# Mutating a minibinder against nitrate reductase

The target is nitrate reductase from Bacillales, possibly a single domain of it.

Target sequence: MTNEQDLLQAVQKDPWMMDILATVRTLGLPDCWVCAGFVRSKVWDIQLGFNSRTPLADVDVIYYDPADLREETEKLLEARLRELDSTIPWSVKNQARMHTVNSLPPYNSSSDGMANFPETATALGLALTAQGELLLAAPHGISDVIGLVVRPSPRFSSDPYLQEVYTQRITKKNWQAVWPQLRIITAP

Starting binder: MKAELEDKKVKVELDNGEIIELEATDFIRISSKNIAQQVEKDLIIVIKKGKVFVWPNIRRIKQ

Predicted structure:
Amino acid sequence: MTNEQDLLQAVQKDPWMMDILATVRTLGLPDCWVCAGFVRSKVWDIQLGFNSRTPLADVDVIYYDPADLREETEKLLEARLRELDSTIPWSVKNQARMHTVNSLPPYNSSSDGMANFPETATALGLALTAQGELLLAAPHGISDVIGLVVRPSPRFSSDPYLQEVYTQRITKKNWQAVWPQLRIITAP
Amino acid sequence: MKAELEDKKVKVELDNGEIIELEATDFIRISSKNIAQQVEKDLIIVIKKGKVFVWPNIRRIKQ
Repeated sequence: MTNEQDLLQAVQKDPWMMDILATVRTLGLPDCWVCAGFVRSKVWDIQLGFNSRTPLADVDVIYYDPADLREETEKLLEARLRELDSTIPWSVKNQARMHTVNSLPPYNSSSDGMANFPETATALGLALTAQGELLLAAPHGISDVIGLVVRPSPRFSSDPYLQEVYTQRITKKNWQAVWPQLRIITAP
Repeated sequence: MKAELEDKKVKVELDNGEIIELEATDFIRISSKNIAQQVEKDLIIVIKKGKVFVWPNIRRIKQ
């Protein structure tokens, strides 16, 4: 895998991922993406030549709706997704409210929320259009995820406090236990 | 609410006892094989793998 077209083709050929994307599409949510580990783990599994999927602790669905910031709406949407597929560990978060949770300035879109994820390799999302087309959101590009580089996003590399949050997160995640070829970039 | 798919028809029984009947073939496919959707009145109706799911359209979903 060397480019965005290769990534999209790999996802298109994955019935499990395509079923998840189509299931999420039925919610009709504004600016809605399946993101983070859903995309990242697929790319890393391919780059390491794995024959089977690395299990995910969650499947992260994000959307952007400033007209309804209630957490109860997120829980309702999770319940609807569980009715459609109870085998998926669904997580639904409205990016329009996440600034109150993570103490950052308000986001303007789901892509803006993704851009502030801790790693560039995590700042990735996939969506399925009403016409069945697969879309990729990559606010920091895909070079790091394809290259097996774990690097703080610009937000998490610009401030010593956020650098420490990144460092603690990478230590806790322990991704090299699954993907040993990963190169972890430490903050200064 | 209750819904079922039989003989290419989707029947939805509302809480007030009213029955809405739709042609399954009119649903908009979201996946070529497994998932189709229709928005009818204030309802969202999904067919997935031959099963029917219904809930209120509390969001402004467009097909």

Every structure here, and every gain or loss in binding, is computed rather than measured.

## Variant 1

Q: How do the binder mutations Asn34 to Ser, Val46 to Ala and Arg59 to Ala affect predicted binding?

A: It suffers badly, with no reliable pose, so the starting design stays. Val46, on a strand, rests against target Thr26 and Leu84, which alanine may be too short to reach. The two loop residues offer little: Arg59 only grazes target Pro30, and Asn34 has no lasting contact.

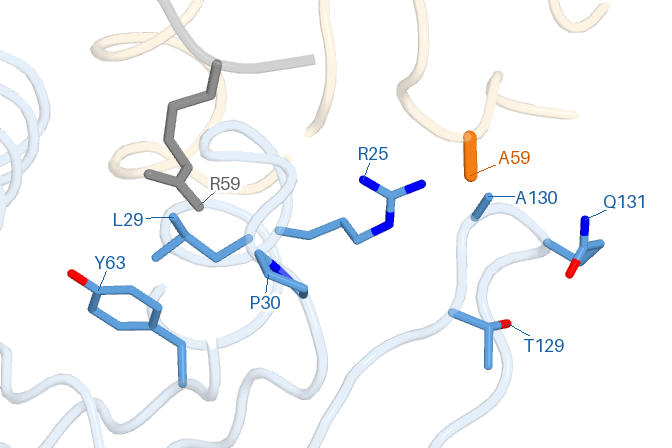
Arg59 to Ala on the earlier pose, with the old side chain gray, the new one orange, and target residues including Leu29 and Pro30 blue. Dashes in these pictures mark polar contacts in a single prediction; only those that persist from model to model count as bonds in the text.

## Variant 2

Q: Should I expect Lys49 to Asn, Arg59 to His and Lys62 to Arg to boost binding?

A: No, expect a steep decline, with no dependable placement. The start remains best. Of these loop residues, only Arg59 even brushes the target, so the contacts don't explain the loss.

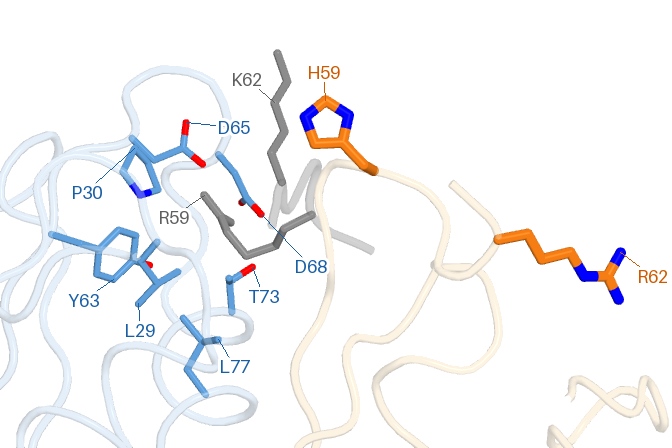
Lys62 to Arg and Arg59 to His on the earlier pose, near target Pro30, Asp65 and Asp68.

## Variant 3

Q: Would Asn34 to Leu and Lys48 to Ala make the binder better?

A: Probably not; it looks far worse, has no convincing pose and is dropped. Lys48 reaches from its strand to form a salt bridge with target Asp19 and hydrogen bonds with Thr23 and the Leu84 backbone. Alanine can do none of this, making it a likelier culprit than the mutation at Asn34.

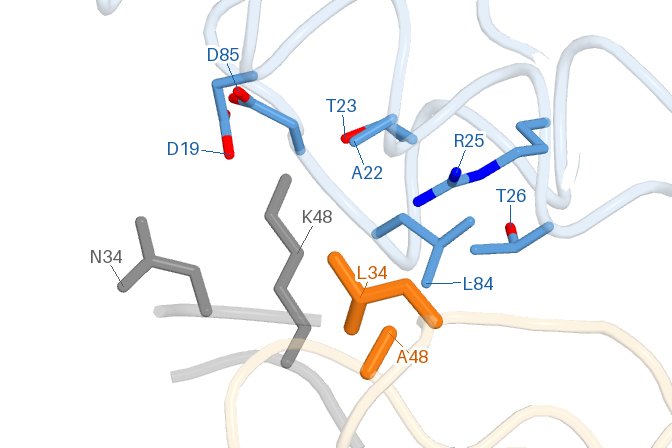
Lys48 to Ala and Asn34 to Leu, with target Asp19, Thr23 and Leu84.

## Variant 4

Q: Do Ile35 to Val and Ile44 to Val weaken predicted binding?

A: No, they strengthen it, and this becomes the best design so far. Both strand residues lose a methyl group, yet Val35 still sits against target Ala22 and Val44 still skims Thr26. These unchanged contacts don't account for the gain.

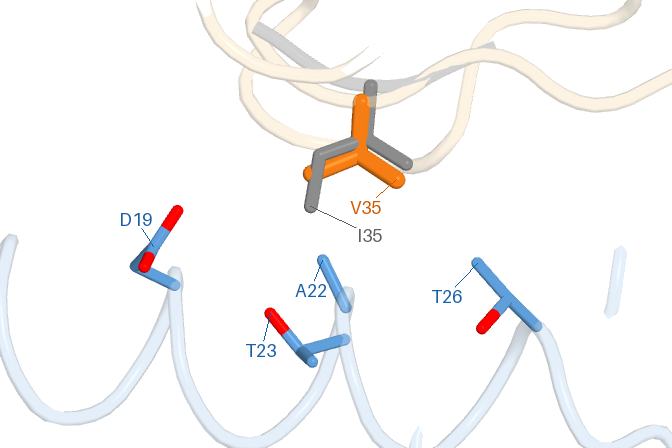
Ile35 to Val beside target Ala22 and Thr26.

## Variant 5

Q: Would Phe53 to Met, Pro56 to Phe, Ile58 to Leu and Arg59 to Gln count as affinity maturation?

A: No, predicted affinity erodes sharply, the pose is uncertain, and variant 4 stays. There, Phe53 lies against target Glu83 and Leu84, while Arg59 forms salt bridges with Asp65 and Asp68. Losing the ring or the charge could hurt. Pro56 and Ile58 make only glancing contact.

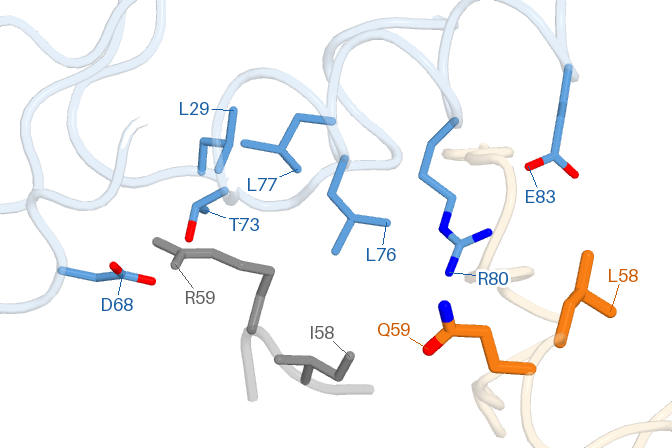
Arg59 to Gln and Ile58 to Leu on the earlier pose, near target Asp68 and Leu76.

## Variant 6

Q: Judge Phe53 to Leu, Trp55 to Asn, Pro56 to Ser and Ile58 to Val: does predicted binding drop?

A: Yes, steeply, and no trustworthy pose emerges, so variant 4 holds. Phe53 and Trp55 share a strand and cover target Leu84, with Trp55 also meeting Arg80. Smaller side chains would plausibly leave that leucine exposed.

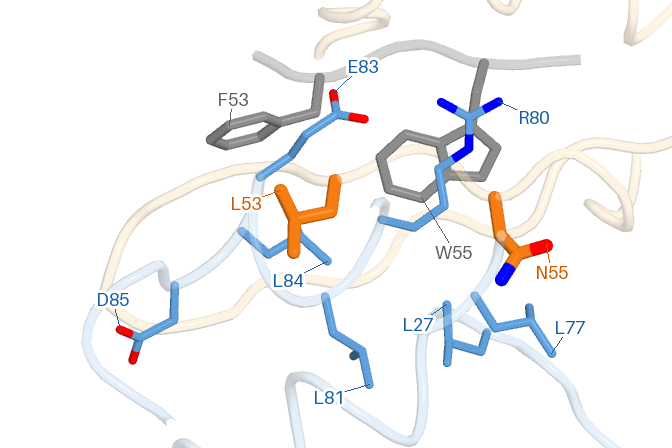
Trp55 to Asn and Phe53 to Leu on the earlier pose, facing target Arg80, Glu83 and Leu84.

## Variant 7

Q: What do Val35 to Ala, Phe53 to Val and Pro56 to Glu do to predicted binding?

A: It suffers heavily, with no settled pose, and the variant is discarded. Shrinking binder residues 35 and 53 probably takes nonpolar surface away from target Ala22 and Leu84. Replacing the rigid Pro56 may also loosen the binder's backbone.

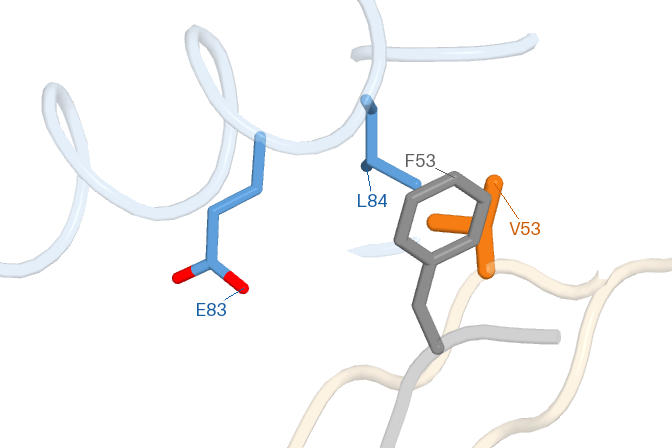
Phe53 to Val on the earlier pose, opposite target Glu83 and Leu84.

## Variant 8

Q: Should I expect a boost from Val35 to Trp and Val46 to Ile?

A: No, expect a large decline; variant 4 remains best. Ile46 keeps target Thr26 and Leu84, but Trp35 gives up Ala22 and merely grazes Thr26. The binder shifts, losing Lys48's salt bridge to target Asp85 and Ile61's contact with target Gly28. Tryptophan may be too bulky against this helix.

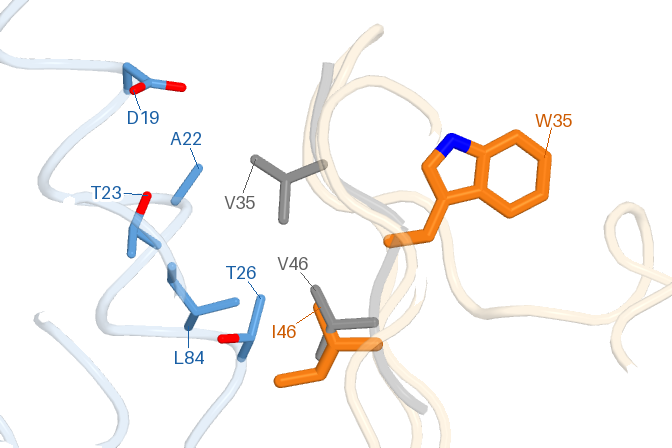
Val35 to Trp and Val46 to Ile, with target Ala22, Thr26 and Leu84.

## Variant 9

Q: Would Gln37 to Pro and Lys49 to Asn improve the binder?

A: Probably not; it looks much worse, cannot be placed reliably and is set aside. Gln37 lies against target Thr26 and hydrogen bonds to its backbone. Proline cannot donate that bond and tends to disrupt strands. Lys49 only brushes target Asp19.

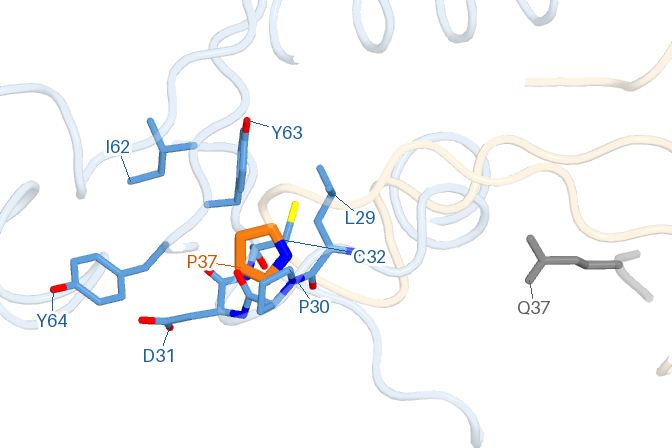
Gln37 to Pro on the earlier pose, shown with target Leu29, Pro30 and Tyr63.

## Variant 10

Q: Do Ile30 to Val, Pro56 to Gly and Arg59 to Gly make this a weaker binder?

A: Yes, it is predicted to be far weaker, with a doubtful pose, so variant 4 stands. The mutations trim Ile30, which meets target Ala22, Arg25 and Thr26, and remove Arg59's salt bridges with nothing in return. The glycines may also make the binder too flexible.

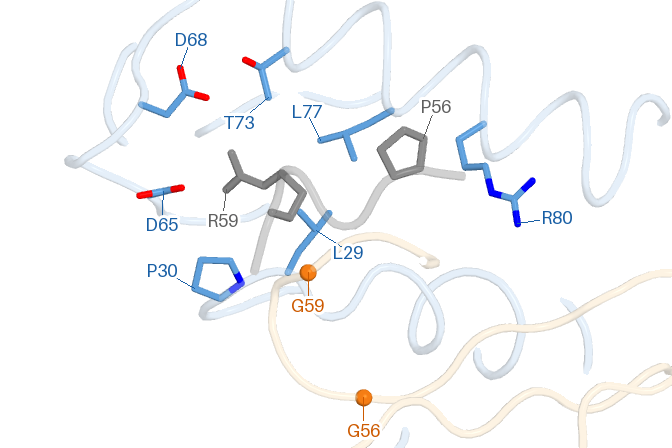
Arg59 to Gly and Pro56 to Gly, near target Asp65, Asp68 and Arg80.

## Variant 11

Q: Are Ser31 to Gly, Lys33 to Pro, Gln37 to Asn and Ile61 to Leu affinity-maturing?

A: No, computed affinity falls a long way, and none is kept. The shorter Asn37 loses target Thr26, and residue 61 trades target Leu27 and Gly28 for a backbone hydrogen bond to Arg70. Gly31 and Pro33 make no lasting contact. The binder moves, gaining a salt bridge from its Asp26 to target Arg25 but losing its hold on target Ala22.

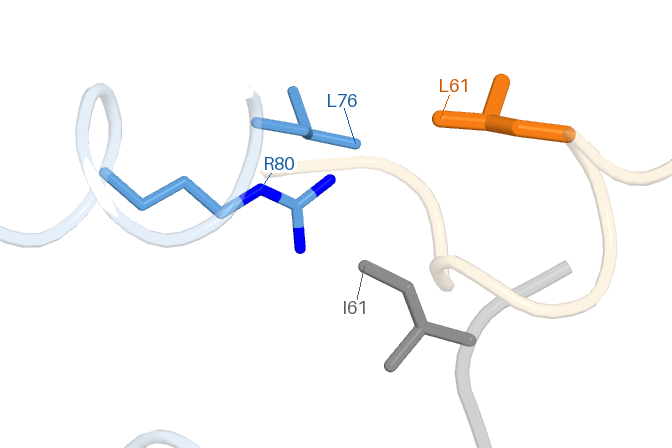
Ile61 to Leu, with the old binder laid onto the new pose, near target Leu76 and Arg80.

## Variant 12

Q: Judge Ile30 to Ala, Ser31 to Gly and Arg59 to Phe: does modelled binding fall?

A: No, it climbs, giving a new best design so far. Phe59 exchanges salt bridges for contact with target Leu29 and Leu77, and burying a ring against leucines may repay the lost charge. In the binder's other mutated loop, Ala30 keeps target Arg25, Gly31 touches only lightly, and neighbouring Ser32 gains a hydrogen bond to target Asp19. Either loop could be responsible.

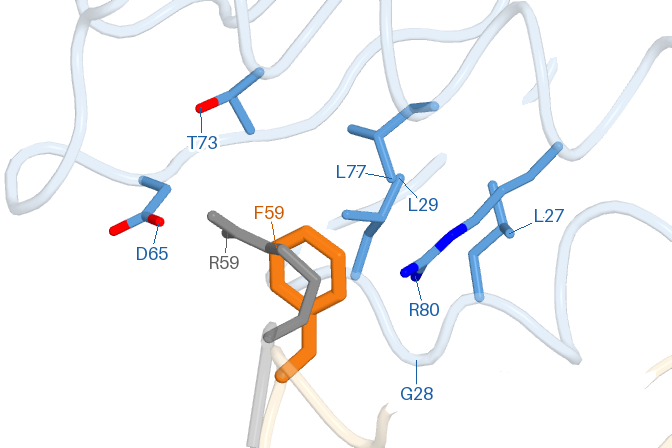
Arg59 to Phe among target Leu29, Asp65 and Leu77.

## Variant 13

Q: How do Ile28 to Lys, Val44 to Ile, Lys48 to Arg and Lys49 to Ser affect predicted binding?

A: It improves, and all four carry forward. Arg48 retains lysine's bonds to target Asp19, Asp85 and the Leu84 backbone, adds a hydrogen bond to Thr23, and rests against Asp85. Its broad, charged tip seems suited to these partners, though no variant tests it alone. The restored Ile44 skims target Thr26 and Leu27, while Lys28 and Ser49 have no steady partner.

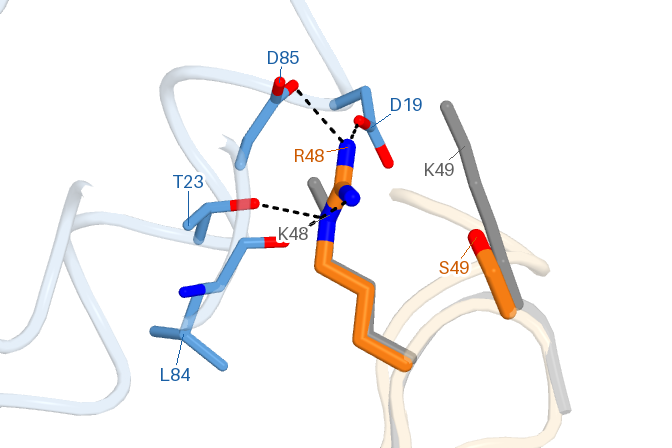
Lys48 to Arg and Lys49 to Ser, with target Asp19, Thr23, Leu84 and Asp85.

## Variant 14

Q: Should I expect Gln37 to Val, Trp55 to Phe and Pro56 to Glu to help binding?

A: No, expect a severe decline and no credible pose; variant 13 stays. Gln37 now hydrogen bonds to target Arg25 as well as the Thr26 backbone, which valine's side chain cannot do. Phenylalanine may also fall short of Trp55's span across target Leu27, Arg80 and Leu84.

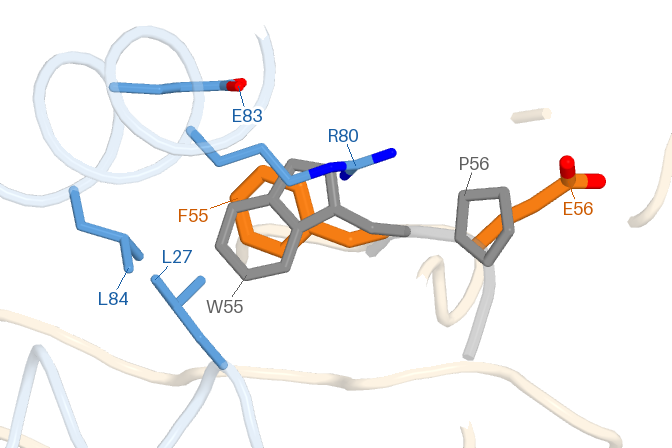
Trp55 to Phe and Pro56 to Glu, facing target Leu27, Arg80 and Leu84.

## Variant 15

Q: Would Ala30 to Met, Gln37 to Asn, Arg48 to Lys and Trp55 to Phe make a better binder?

A: Probably not; it looks far worse, lacks a clear pose and is rejected. Three well-connected strand residues shorten at once, perhaps weakening the grip on target Thr26 and Leu84. Met30 adds bulk where alanine just brushes target Ala22, Arg25 and residues 128 to 132.

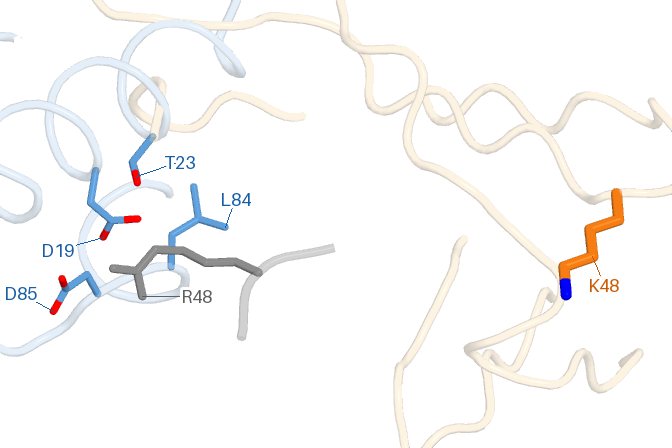
Arg48 to Lys on the earlier pose, near target Asp19, Thr23 and Asp85.

## Variant 16

Q: Do Ala30 to Tyr, Pro56 to Gln and Phe59 to Ser weaken the binder?

A: Yes, predicted binding is much weaker and the pose unresolved, leaving variant 13 ahead. Phe59 nestles against target Gly28, Leu29, Pro30 and Leu77, a nonpolar patch that small, polar serine would cover poorly. Crowding by Tyr30 or the loss of Pro56 could contribute.

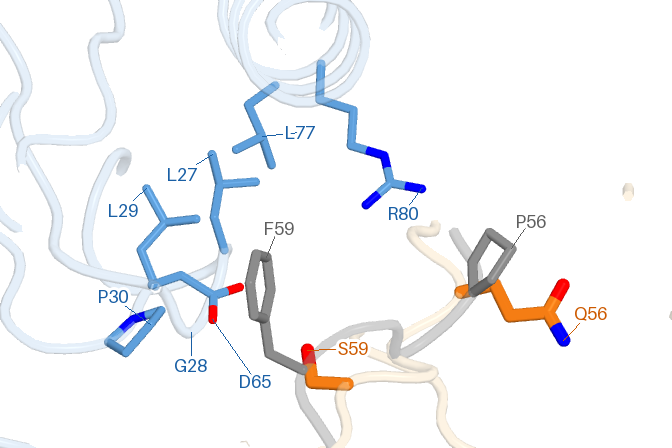
Phe59 to Ser and Pro56 to Gln on the earlier pose, by target Leu29, Pro30, Leu77 and Arg80.

## Variant 17

Q: Would Ser32 to Gly, Arg48 to Lys and Ile61 to Arg mature affinity?

A: No, predicted affinity erodes, and variant 13 stays. Lys48 preserves arginine's polar bonds, so the cost may lie elsewhere. Binder residues 32 and 34 lose their hydrogen bonds to target Asp19, Gln37 lets go of target Arg25, and Arg61 leaves target Gly28. New contacts with target Leu27, Arg80 and Glu83 apparently don't compensate.

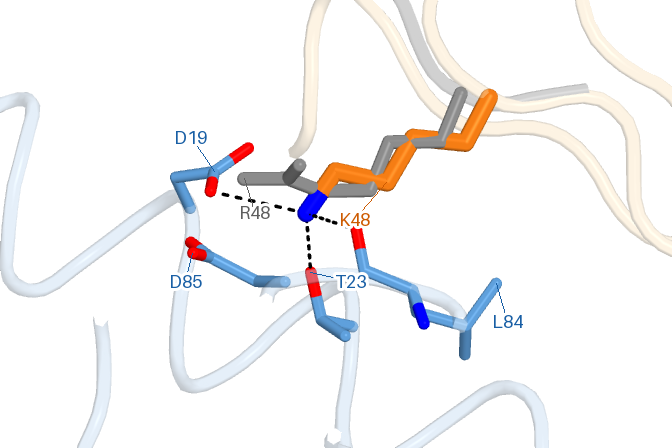
Arg48 to Lys amid target Asp19, Thr23, Leu84 and Asp85.

## Variant 18

Q: Judge Val39 to Tyr and Arg48 to Lys: does predicted binding drop?

A: Yes, drastically, with no reliable pose, so neither is adopted. Lys48 bridges target Asp19 and Asp85 in other variants, which casts suspicion on Tyr39. But Val39, on a strand, has no steady target contact, so the contacts leave this unexplained.

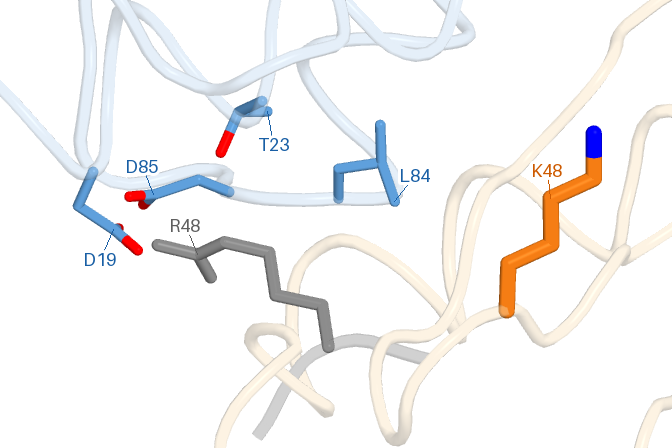
Arg48 to Lys on the earlier pose, between target Asp19 and Asp85.

## What this target wants

Variant 13 is the best overall, with a confidently modelled interface and far better predicted binding than the start. It carries Ile28 to Lys, Ile30 to Ala, Ser31 to Gly, Ile35 to Val, Lys48 to Arg, Lys49 to Ser and Arg59 to Phe.

Final binder: MKAELEDKKVKVELDNGEIIELEATDFKRAGSKNVAQQVEKDLIIVIRSGKVFVWPNIFRIKQ

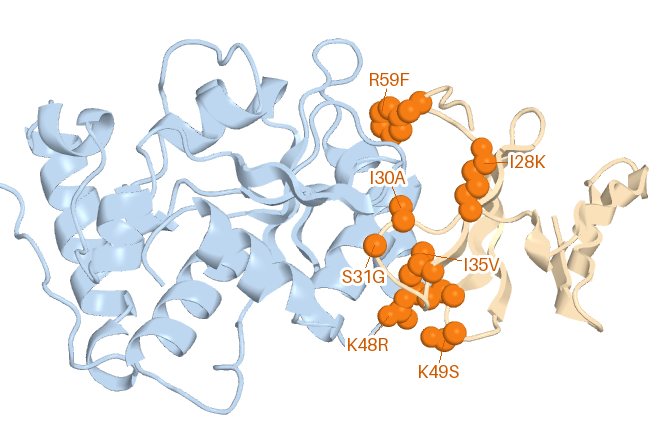
The final complex, with the target pale blue, the binder pale orange and the mutated side chains as orange spheres.

The predictions favor a nonpolar strand face: binder Val35 against target Ala22, Val46 against Thr26 and Leu84, and the rings of Phe53 and Trp55 over Leu84. In the following loop, they favor Phe59 on target Leu29 and Leu77, and Ile61 by Gly28.

The polar anchor is a long, positive side chain at binder position 48, arginine in the best design, bridging target Asp19 and Asp85. Binder Ser32 and Asn34 also hydrogen bond to that Asp19, while Gln37 reaches target Arg25 and the Thr26 backbone.

The predictions argue against bulky residues at binder positions 30 and 35, shortening Gln37, shrinking the aromatic residues, removing the charge at 48 or replacing Pro56. Every variant combines mutations, so these preferences remain inferences.